Designing a helical minibinder against a bacterial DUF3105 domain-containing protein

The surface covered by the binder consisted mainly of target loops, rich in proline, glycine and alanine and flanked by a histidine and several aromatic rings. The binder, 63 residues long, laid two helices across it.

Target sequence: MTDAQDTVHDRASRKERRRLGAQQKEAEQRRRTRIRRFRKSLRWGLLGLIAATGLGWLGYSVATARRLPPTSMTDHVEASPAGHILTEPMPLAIQKHMLEHADGGGPPGVIINYNCTKFRCPDGMVERLAAIARAYPAFVYLAPYPEMDVKIAVTRLGKILVADDVDEGRIRGFIED

Starting binder sequence: SEELRKKLEALFEKNYKKLEAAEDKAYRDIKAGKPEEIIKKDMEEVNYYRKILYKIYKQLKAL

Predicted structure:
């Protein structure tokens, strides 16, 4: 083989090797980029799935939880109703405030709630509940609570009593405990 | 101490009527759209009688 044939073959081989090497480097860079994007997408996908599962579980728990009046003052406002026997629901923030006290540093409140929107209330039931509340005008309140899933609920800070009937002894005992 | 209980019950009834009058005034003034300063004073009177009634209640409970 003469130097001229080797030179022509070497130039052609070097040009093809450079072309193949560039294609391999581009293919490897594309593969590495796809792997990085896949791993990044997998991380964000897993984080998104965890977040969506957590939000879904919270939403399901809230939607299926039995709705009851609050027993916590969290996010309450510093406002009280004018009276202690109400015919309209308290705003939720005021209902929570009455658990702490009436304005002006009164005693901790007890709230008797009834739901005659979702439940059948016997004649005189609300009047009997009102008579109980009137015995404790300083700190016991009566109000409807149409969104709750029970007929009668009595709440104080951190405690709740649920009833289907007016059990005066049980309600008075809960108030005075 | 039956005499003390009777005195406390009489004081409770007297102050309960004053509370009801104060609550009625607060309710009417709110419904009438009175200035916030007036409503605040109404609620101060309501809270005053609530505090008195609570003290009497605690004394009665201690008997």
């Amino acid at each position: 083989m003469t130097d001229a044939q080797d030179t022509v073959h070497d130039r052609a081989s070097r040009k093809e090797r450079r072309r193949l090497g560039a294609q391999q480097k581009e293919a490897e860079q594309r593969r590495r980029t796809r792997i990085r994007r896949f791993r990044k997408s997998l991380r964000w996908g897993l984080l998104g799935l965890i977040a969506a599962t957590g939000l879904g579980w919270l939403g399901y728990s809230v939607a299926t939880a039995r709705r009851l009046p609050p027993t916590s003052m969290t996010d309450h406002v510093e406002a009280s109703p004018a009276g202690h026997i109400l015919t309209e629901p308290m705003p939720l923030a005021i209902q929570k405030h009455m658990l702490e006290h009436a304005d002006g540093g009164g005693p901790p409140g007890v709230i008797i709630n009834y739901n005659c929107t979702k439940f059948r209330c016997p004649d005189g039931m609300v009047e009997r509940l009102a008579a109980i509340a009137r015995a404790y005008p300083a700190f016991v309140y009566l109000a409807p609570y149409p969104e709750m899933d029970v007929k009668i609920a009595v709440t104080r800070l951190g405690k709740i009593l649920v009833a289907d009937d007016v059990d005066e002894g049980r309600i008075r005992g809960f108030i005075e405990d | 101490s039956e005499e003390l209980r009777k005195k406390l019950e009489a004081l409770f009834e007297k102050n309960y009527k004053k509370l009801e009058a104060a609550e009625d005034k607060a309710y009417r003034d709110i419904k009438a759209g009175k200035p916030e300063e007036i409503i605040k004073k109404d609620m101060e009177e309501v809270n005053y009688y609530r505090k008195i009634l609570y003290k009497i209640y605690k004394q009665l409970k201690a008997l």

All structures and outcomes here were computed, and no affinity was measured. Each variant was compared with the parent sequence, meaning the best design at that point. Substitutions were always in the binder, and the residues they touched belonged to the target.

1. Asn47 to Met and Tyr57 to Ile were combined on the second helix. Asn47 had grazed the target's Asp103, while Tyr57 lay against Tyr136 and Phe139. The variant underperformed badly in silico, with no reliable binding pose. Losing a ring from that aromatic patch was a plausible cause, though neither substitution was tested alone.

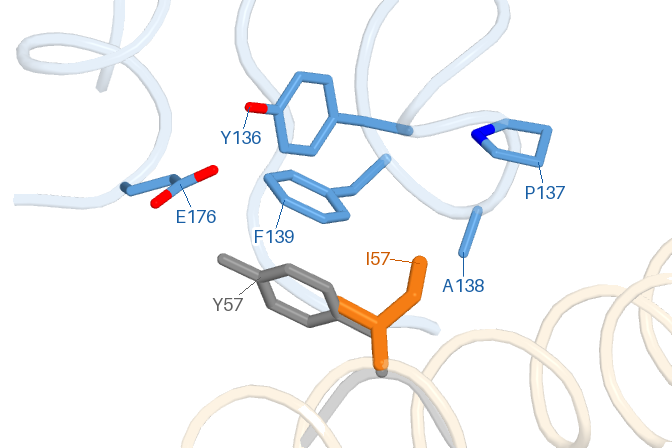
Tyr57 to Ile, overlaid on the parent's pose near target Tyr136 and Phe139, with the old side chain gray, the new one orange and target residues blue. Only one of the repeated predictions is pictured each time, with dashes for its possible hydrogen bonds; the text counts only contacts that most of the models share.

2. Lys51 to Arg changed a second-helix residue that rested on the target's Gly104. This variant outperformed the parent sequence and replaced it. Arg51 formed a salt bridge with Asp103 and packed against Gly105, probably because its longer, broader charged group reached the acid more easily.

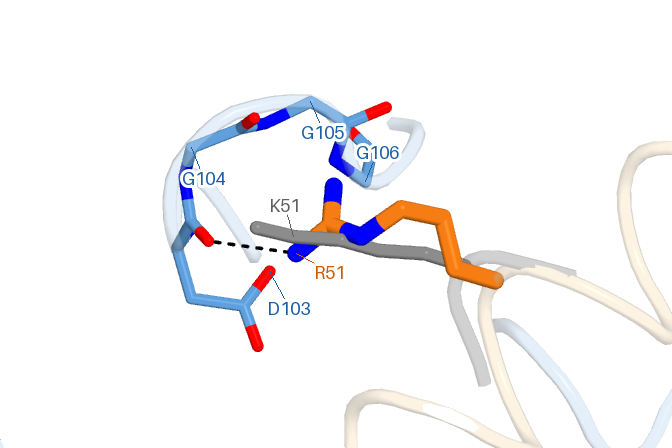
Lys51 to Arg beside target Asp103, Gly104 and Gly105.

3. Arg50 to Gln altered a second-helix residue that hydrogen-bonded to the backbone of target Ala82 and touched Ala138 and Tyr141. The variant underperformed by a wide margin, and no dependable pose emerged. In this sequence, the shorter, neutral side chain may have been unable to replace arginine's bridge between two target loops.

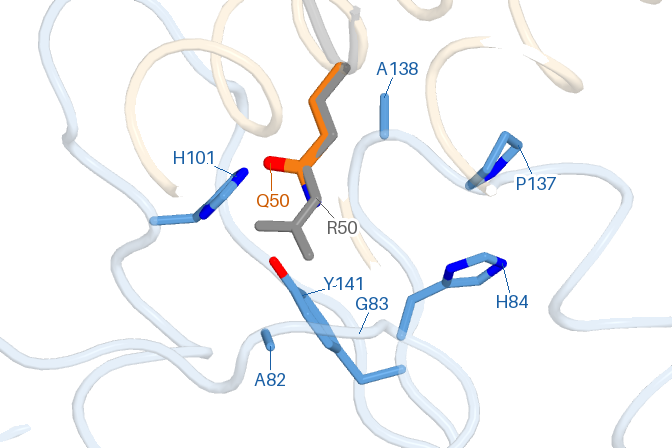
Arg50 to Gln, overlaid on the parent's pose near target Ala82, Ala138 and Tyr141.

4. Tyr27 to Phe on the first helix came with Met43 to Glu on the second. Both old residues met the target's Ala82, the tyrosine only lightly. The pair underperformed severely and could not be placed with confidence. A charge beside alanine's methyl group may have been costly, but the missing tyrosine hydroxyl could also have mattered.

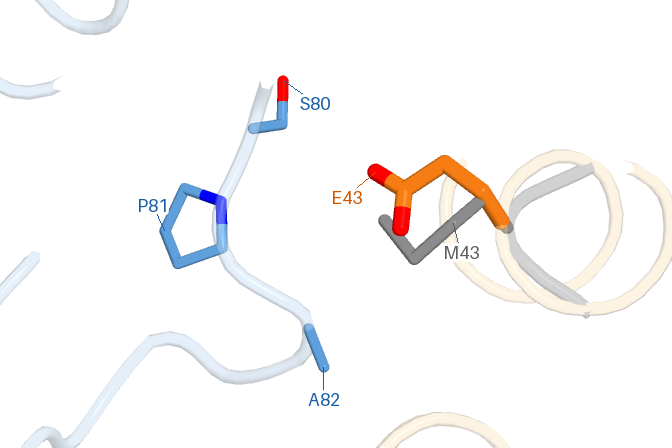
Met43 to Glu, overlaid on the parent's pose near target Ser80, Pro81 and Ala82.

5. Tyr27 to Gln removed the ring that brushed target Ala82. In silico it outperformed the parent sequence and was carried forward. Gln27 made only glancing contact with Ala82 and Gly83. The ring was evidently dispensable, although such light contacts did not explain the gain.

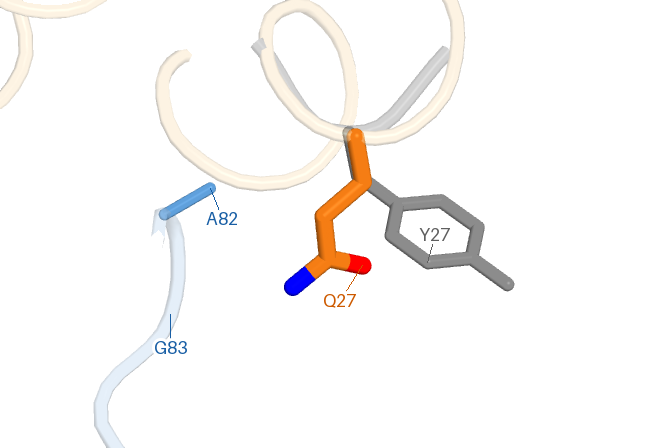
Tyr27 to Gln beside target Ala82 and Gly83.

6. Glu20 to Leu and Ile39 to Val changed one residue on each helix, neither in steady contact with the target. The variant outperformed the parent sequence, and both substitutions were kept. Leu20 grazed target His84, while Val39 made no lasting contact. Binder Glu23 gained packing against Ala82, binder Arg50 hydrogen-bonded to the Pro81 backbone, and binder Leu53 eased away from Pro137. The helices may have settled differently, but neither substitution could be credited alone.

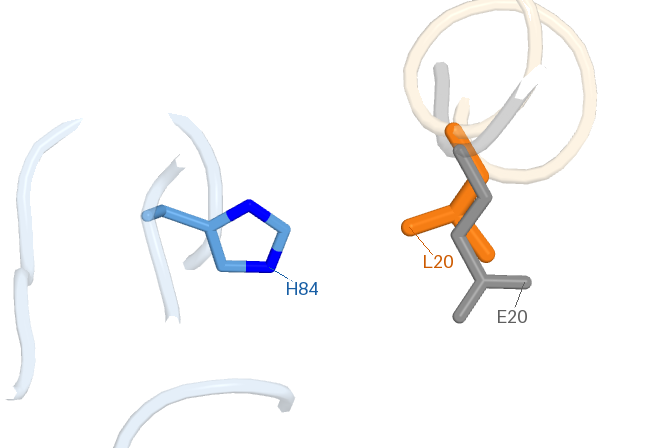
Glu20 to Leu beside target His84.

7. Arg51 to Tyr was paired with Tyr54 to Val on the second helix. Arg51 by then only skimmed target Gly104, whereas Tyr54 packed against Pro107 and Phe139. This variant underperformed heavily and yielded no credible pose. Valine was probably too short to cover both rings, though the change at 51 may have contributed.

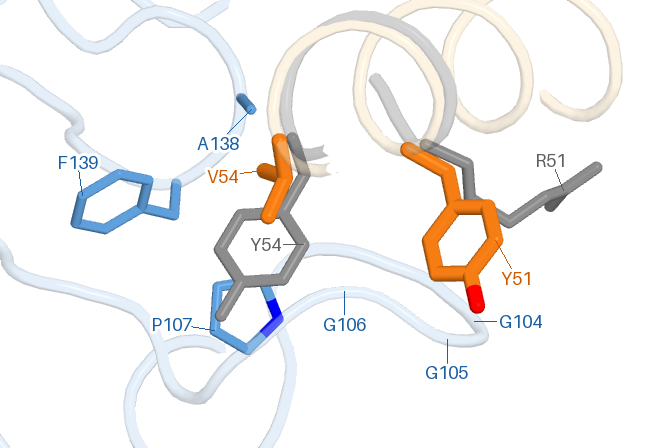
Tyr54 to Val and Arg51 to Tyr, overlaid on the parent's pose near target Gly104, Pro107 and Phe139.

8. Asn47 to Arg and Tyr54 to Gln replaced residues touching target Asp103 and the Pro107/Phe139 pair, respectively. The result underperformed the parent sequence. Arg47 touched Asp103 without forming a salt bridge, and Gln54 met Ala138 and Phe139 but missed Pro107. Binder Tyr57 lost Phe139, and Arg50 left Tyr141 and shifted its backbone bond from Pro81 to Ala82. Although Leu53 regained Pro137, reduced aromatic packing was a likely cost of the pair.

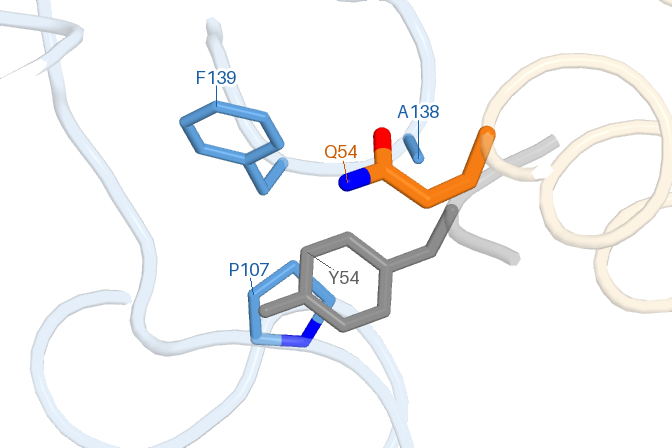
Tyr54 to Gln beside target Pro107, Ala138 and Phe139.

9. Asn47 to Gln lengthened the amide resting on target Asp103. The variant performed about level with the parent sequence and was not kept. Gln47 preserved that contact and added a hydrogen bond to the Asp103 backbone, while binder Arg50 gained one to the Ala82 backbone. The extra bonds perhaps did little more than replace bonds to water.

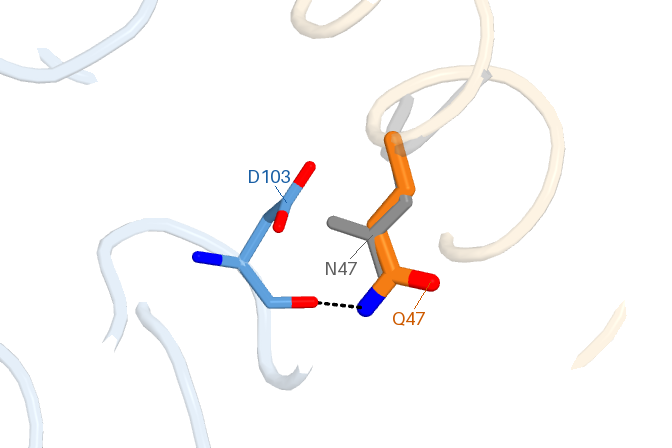
Asn47 to Gln beside target Asp103.

10. Lys34 to Ala, in the connecting loop, and Glu44 to Ala, on the second helix, removed two charges with no steady target partner. Performance in silico was essentially unchanged, so the parent sequence stayed. Neither alanine engaged the target, consistent with positions outside the interface, though binder Arg50 again picked up the Ala82 backbone.

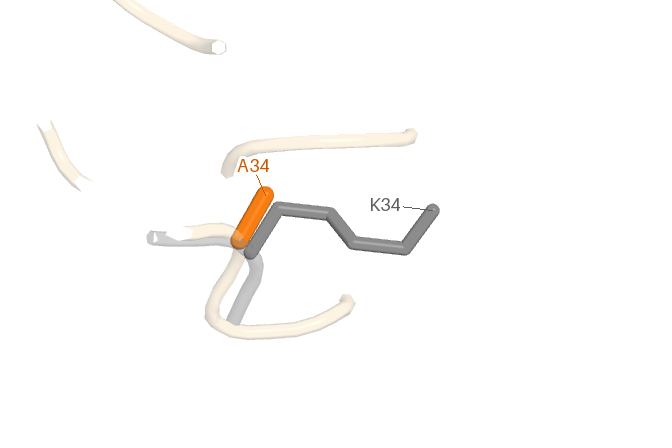
Lys34 to Ala, with no target residue near enough to draw.

11. Phe12 to Met and Glu23 to Met both fell on the first helix. Phe12 had covered target Pro137, while Glu23 lay along Ala82, Gly83 and His84 and hydrogen-bonded to the histidine. The variant fell far short of the parent sequence, underperforming with no trustworthy pose. Methionine could reproduce neither the carboxylate's bonding nor the flat ring, and either loss may have been responsible.

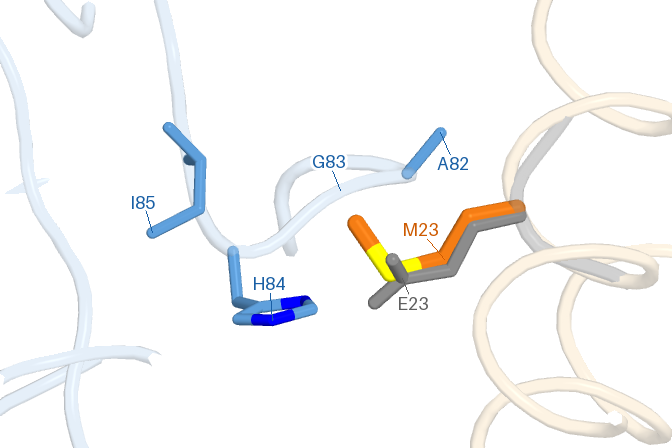
Glu23 to Met, overlaid on the parent's pose near target Ala82, Gly83 and His84.

12. Asn47 to Gln and Arg50 to Gln were made together. Asn47 had touched target Asp103, and Arg50 had bonded to the Pro81 backbone while packing against Ala138 and Tyr141. The combination outperformed the parent sequence and succeeded it. Gln47 had no steady contact, but Gln50 hydrogen-bonded to Tyr141 and the Pro137 backbone and still touched Ala138. An amide, able to donate and accept, apparently suited this site. Since Gln47 alone had been neutral and Gln50 had done badly in variant 3, the benefit seemed to depend on Gln47, the intervening substitutions, or both.

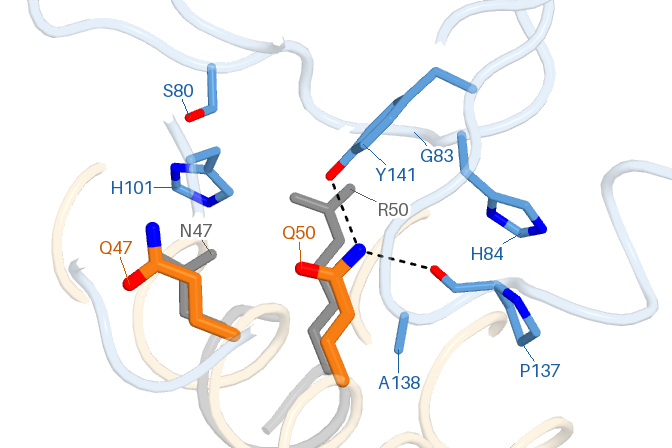
Arg50 to Gln and Asn47 to Gln, with target Pro137, Ala138 and Tyr141.

13. Glu23 to Arg was combined with Tyr54 to His. Glu23 had hydrogen-bonded to both the side chain and backbone of target His84, and Tyr54 had covered Pro107, Ala138 and Phe139. The variant underperformed sharply, its placement left uncertain. Arginine could not stand in as a hydrogen-bond acceptor, and histidine offered a smaller, more polar ring, so both were suspects.

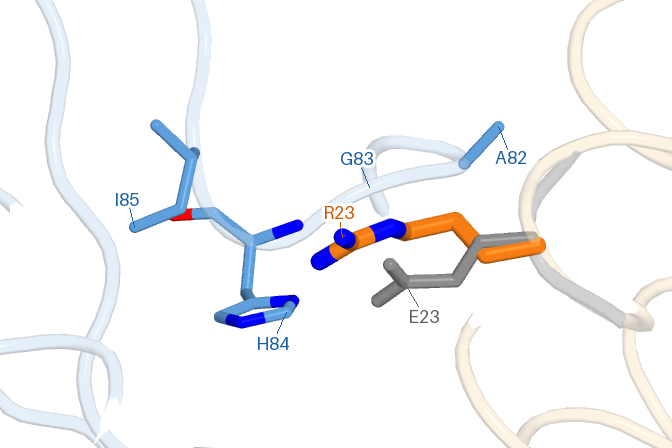
Glu23 to Arg, overlaid on the parent's pose near target Gly83 and His84.

14. Leu19 to Ile accompanied Glu23 to Arg, changing first-helix contacts with target Pro137 and His84, respectively. No convincing pose was found, and the variant greatly underperformed. The shared charge reversal pointed toward position 23, although isoleucine's branching near the backbone might also have disturbed packing.

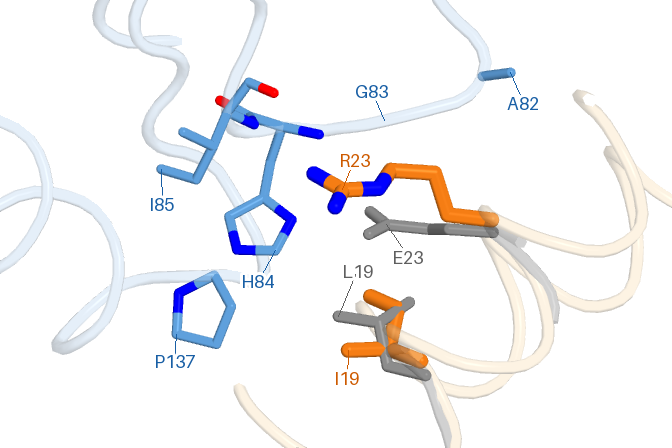
Glu23 to Arg and Leu19 to Ile, overlaid on the parent's pose near target His84 and Pro137.

15. Phe12 to Leu and Gln50 to Arg changed two residues at target Pro137, one packed against it and one bonded to its backbone. In silico the pair underperformed. Leu12 made no steady contact. Arg50 kept Ala138 and the Tyr141 hydrogen bond but traded the Pro137 backbone for those of Pro81 and Ala82. A looser hold on Pro137 from both positions may have outweighed the new bonds.

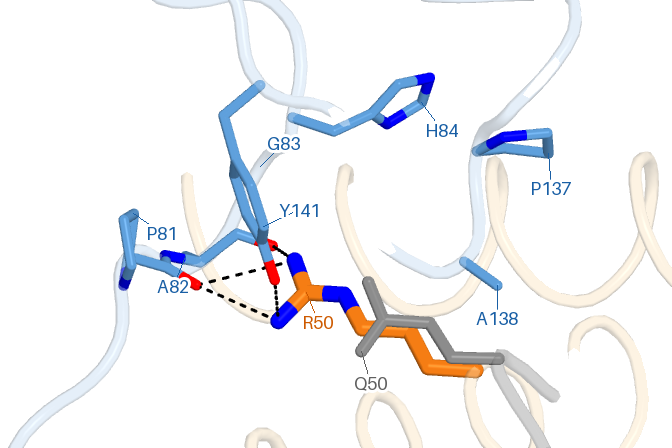
Gln50 to Arg among target Pro81, Ala82, Pro137 and Tyr141.

16. Met43 to Leu and Leu53 to Ala both lay on the second helix. Met43 had packed against target Ala82, while Leu53 just reached Pro137 and Ala138. The variant underperformed by a large margin and lacked a reliable pose. Leucine may have missed methionine's reach, or alanine may have left a gap in the binder's own packing.

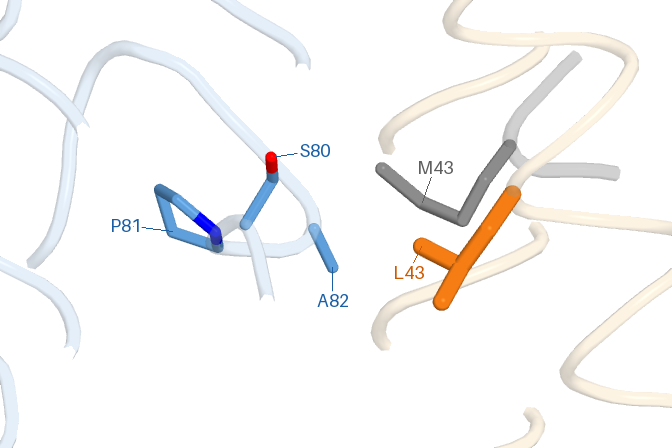
Met43 to Leu, overlaid on the parent's pose near target Pro81 and Ala82.

17. Tyr16 to Leu replaced a first-helix ring that hydrogen-bonded to target His84 and packed against His84, Arg134 and Pro137. This single substitution underperformed drastically. Leu16 retained only Pro137, and binder Glu23 also lost its packing against His84. Tyrosine's ring and hydroxyl probably tied the two target loops together in a way leucine could not.

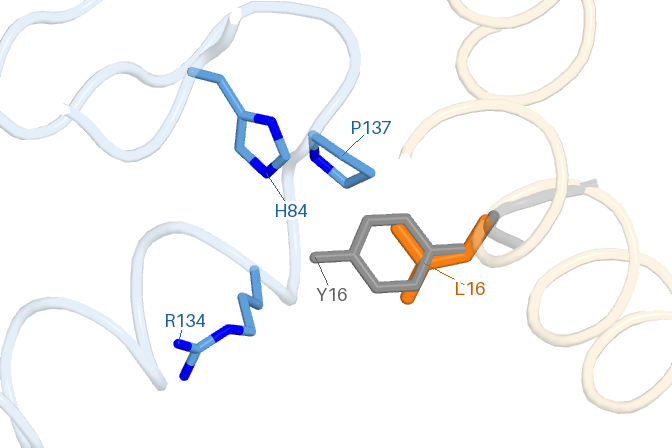
Tyr16 to Leu beside target His84, Arg134 and Pro137.

The best design was variant 12, which carried Glu20 to Leu, Tyr27 to Gln, Ile39 to Val, Asn47 to Gln, Arg50 to Gln and Lys51 to Arg. It far outperformed the starting binder in silico, with a confidently predicted interface.

Final binder sequence: SEELRKKLEALFEKNYKKLLAAEDKAQRDIKAGKPEEIVKKDMEEVQYYQRILYKIYKQLKAL

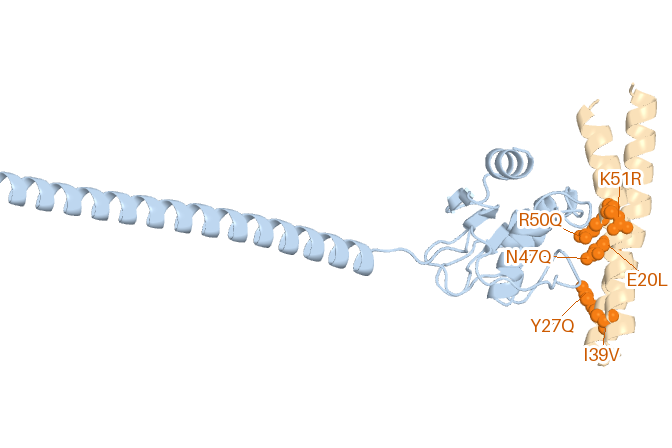
The whole final complex, with the target pale blue, the binder pale orange and side chains that differ from the start as orange spheres.

The predictions favored a binder that held the target's His84 and Pro137 loops together. Tyr16 had the clearest support, offering a ring and a hydrogen bond. Beside it, the models favored an acceptor such as Glu23 at His84 and the nonpolar Phe12 and Leu19 over Pro137. On the second helix, they favored Met43 against Ala82 and the broad rings of Tyr54 and Tyr57 around Phe139. Apart from Tyr16, these preferences rested on paired substitutions. Gln50 suited Tyr141 and the Pro137 backbone, but only in the later sequence. Arg51 and Gln27 each helped, though neither was a main contact in the final model.

The predictions argued against shrinking the interface aromatics, putting methionine or a positive charge at 23, or replacing Met43 with glutamate or leucine. They also cautioned against assuming that an extra hydrogen bond would help, or that a substitution would behave alike in every parent sequence.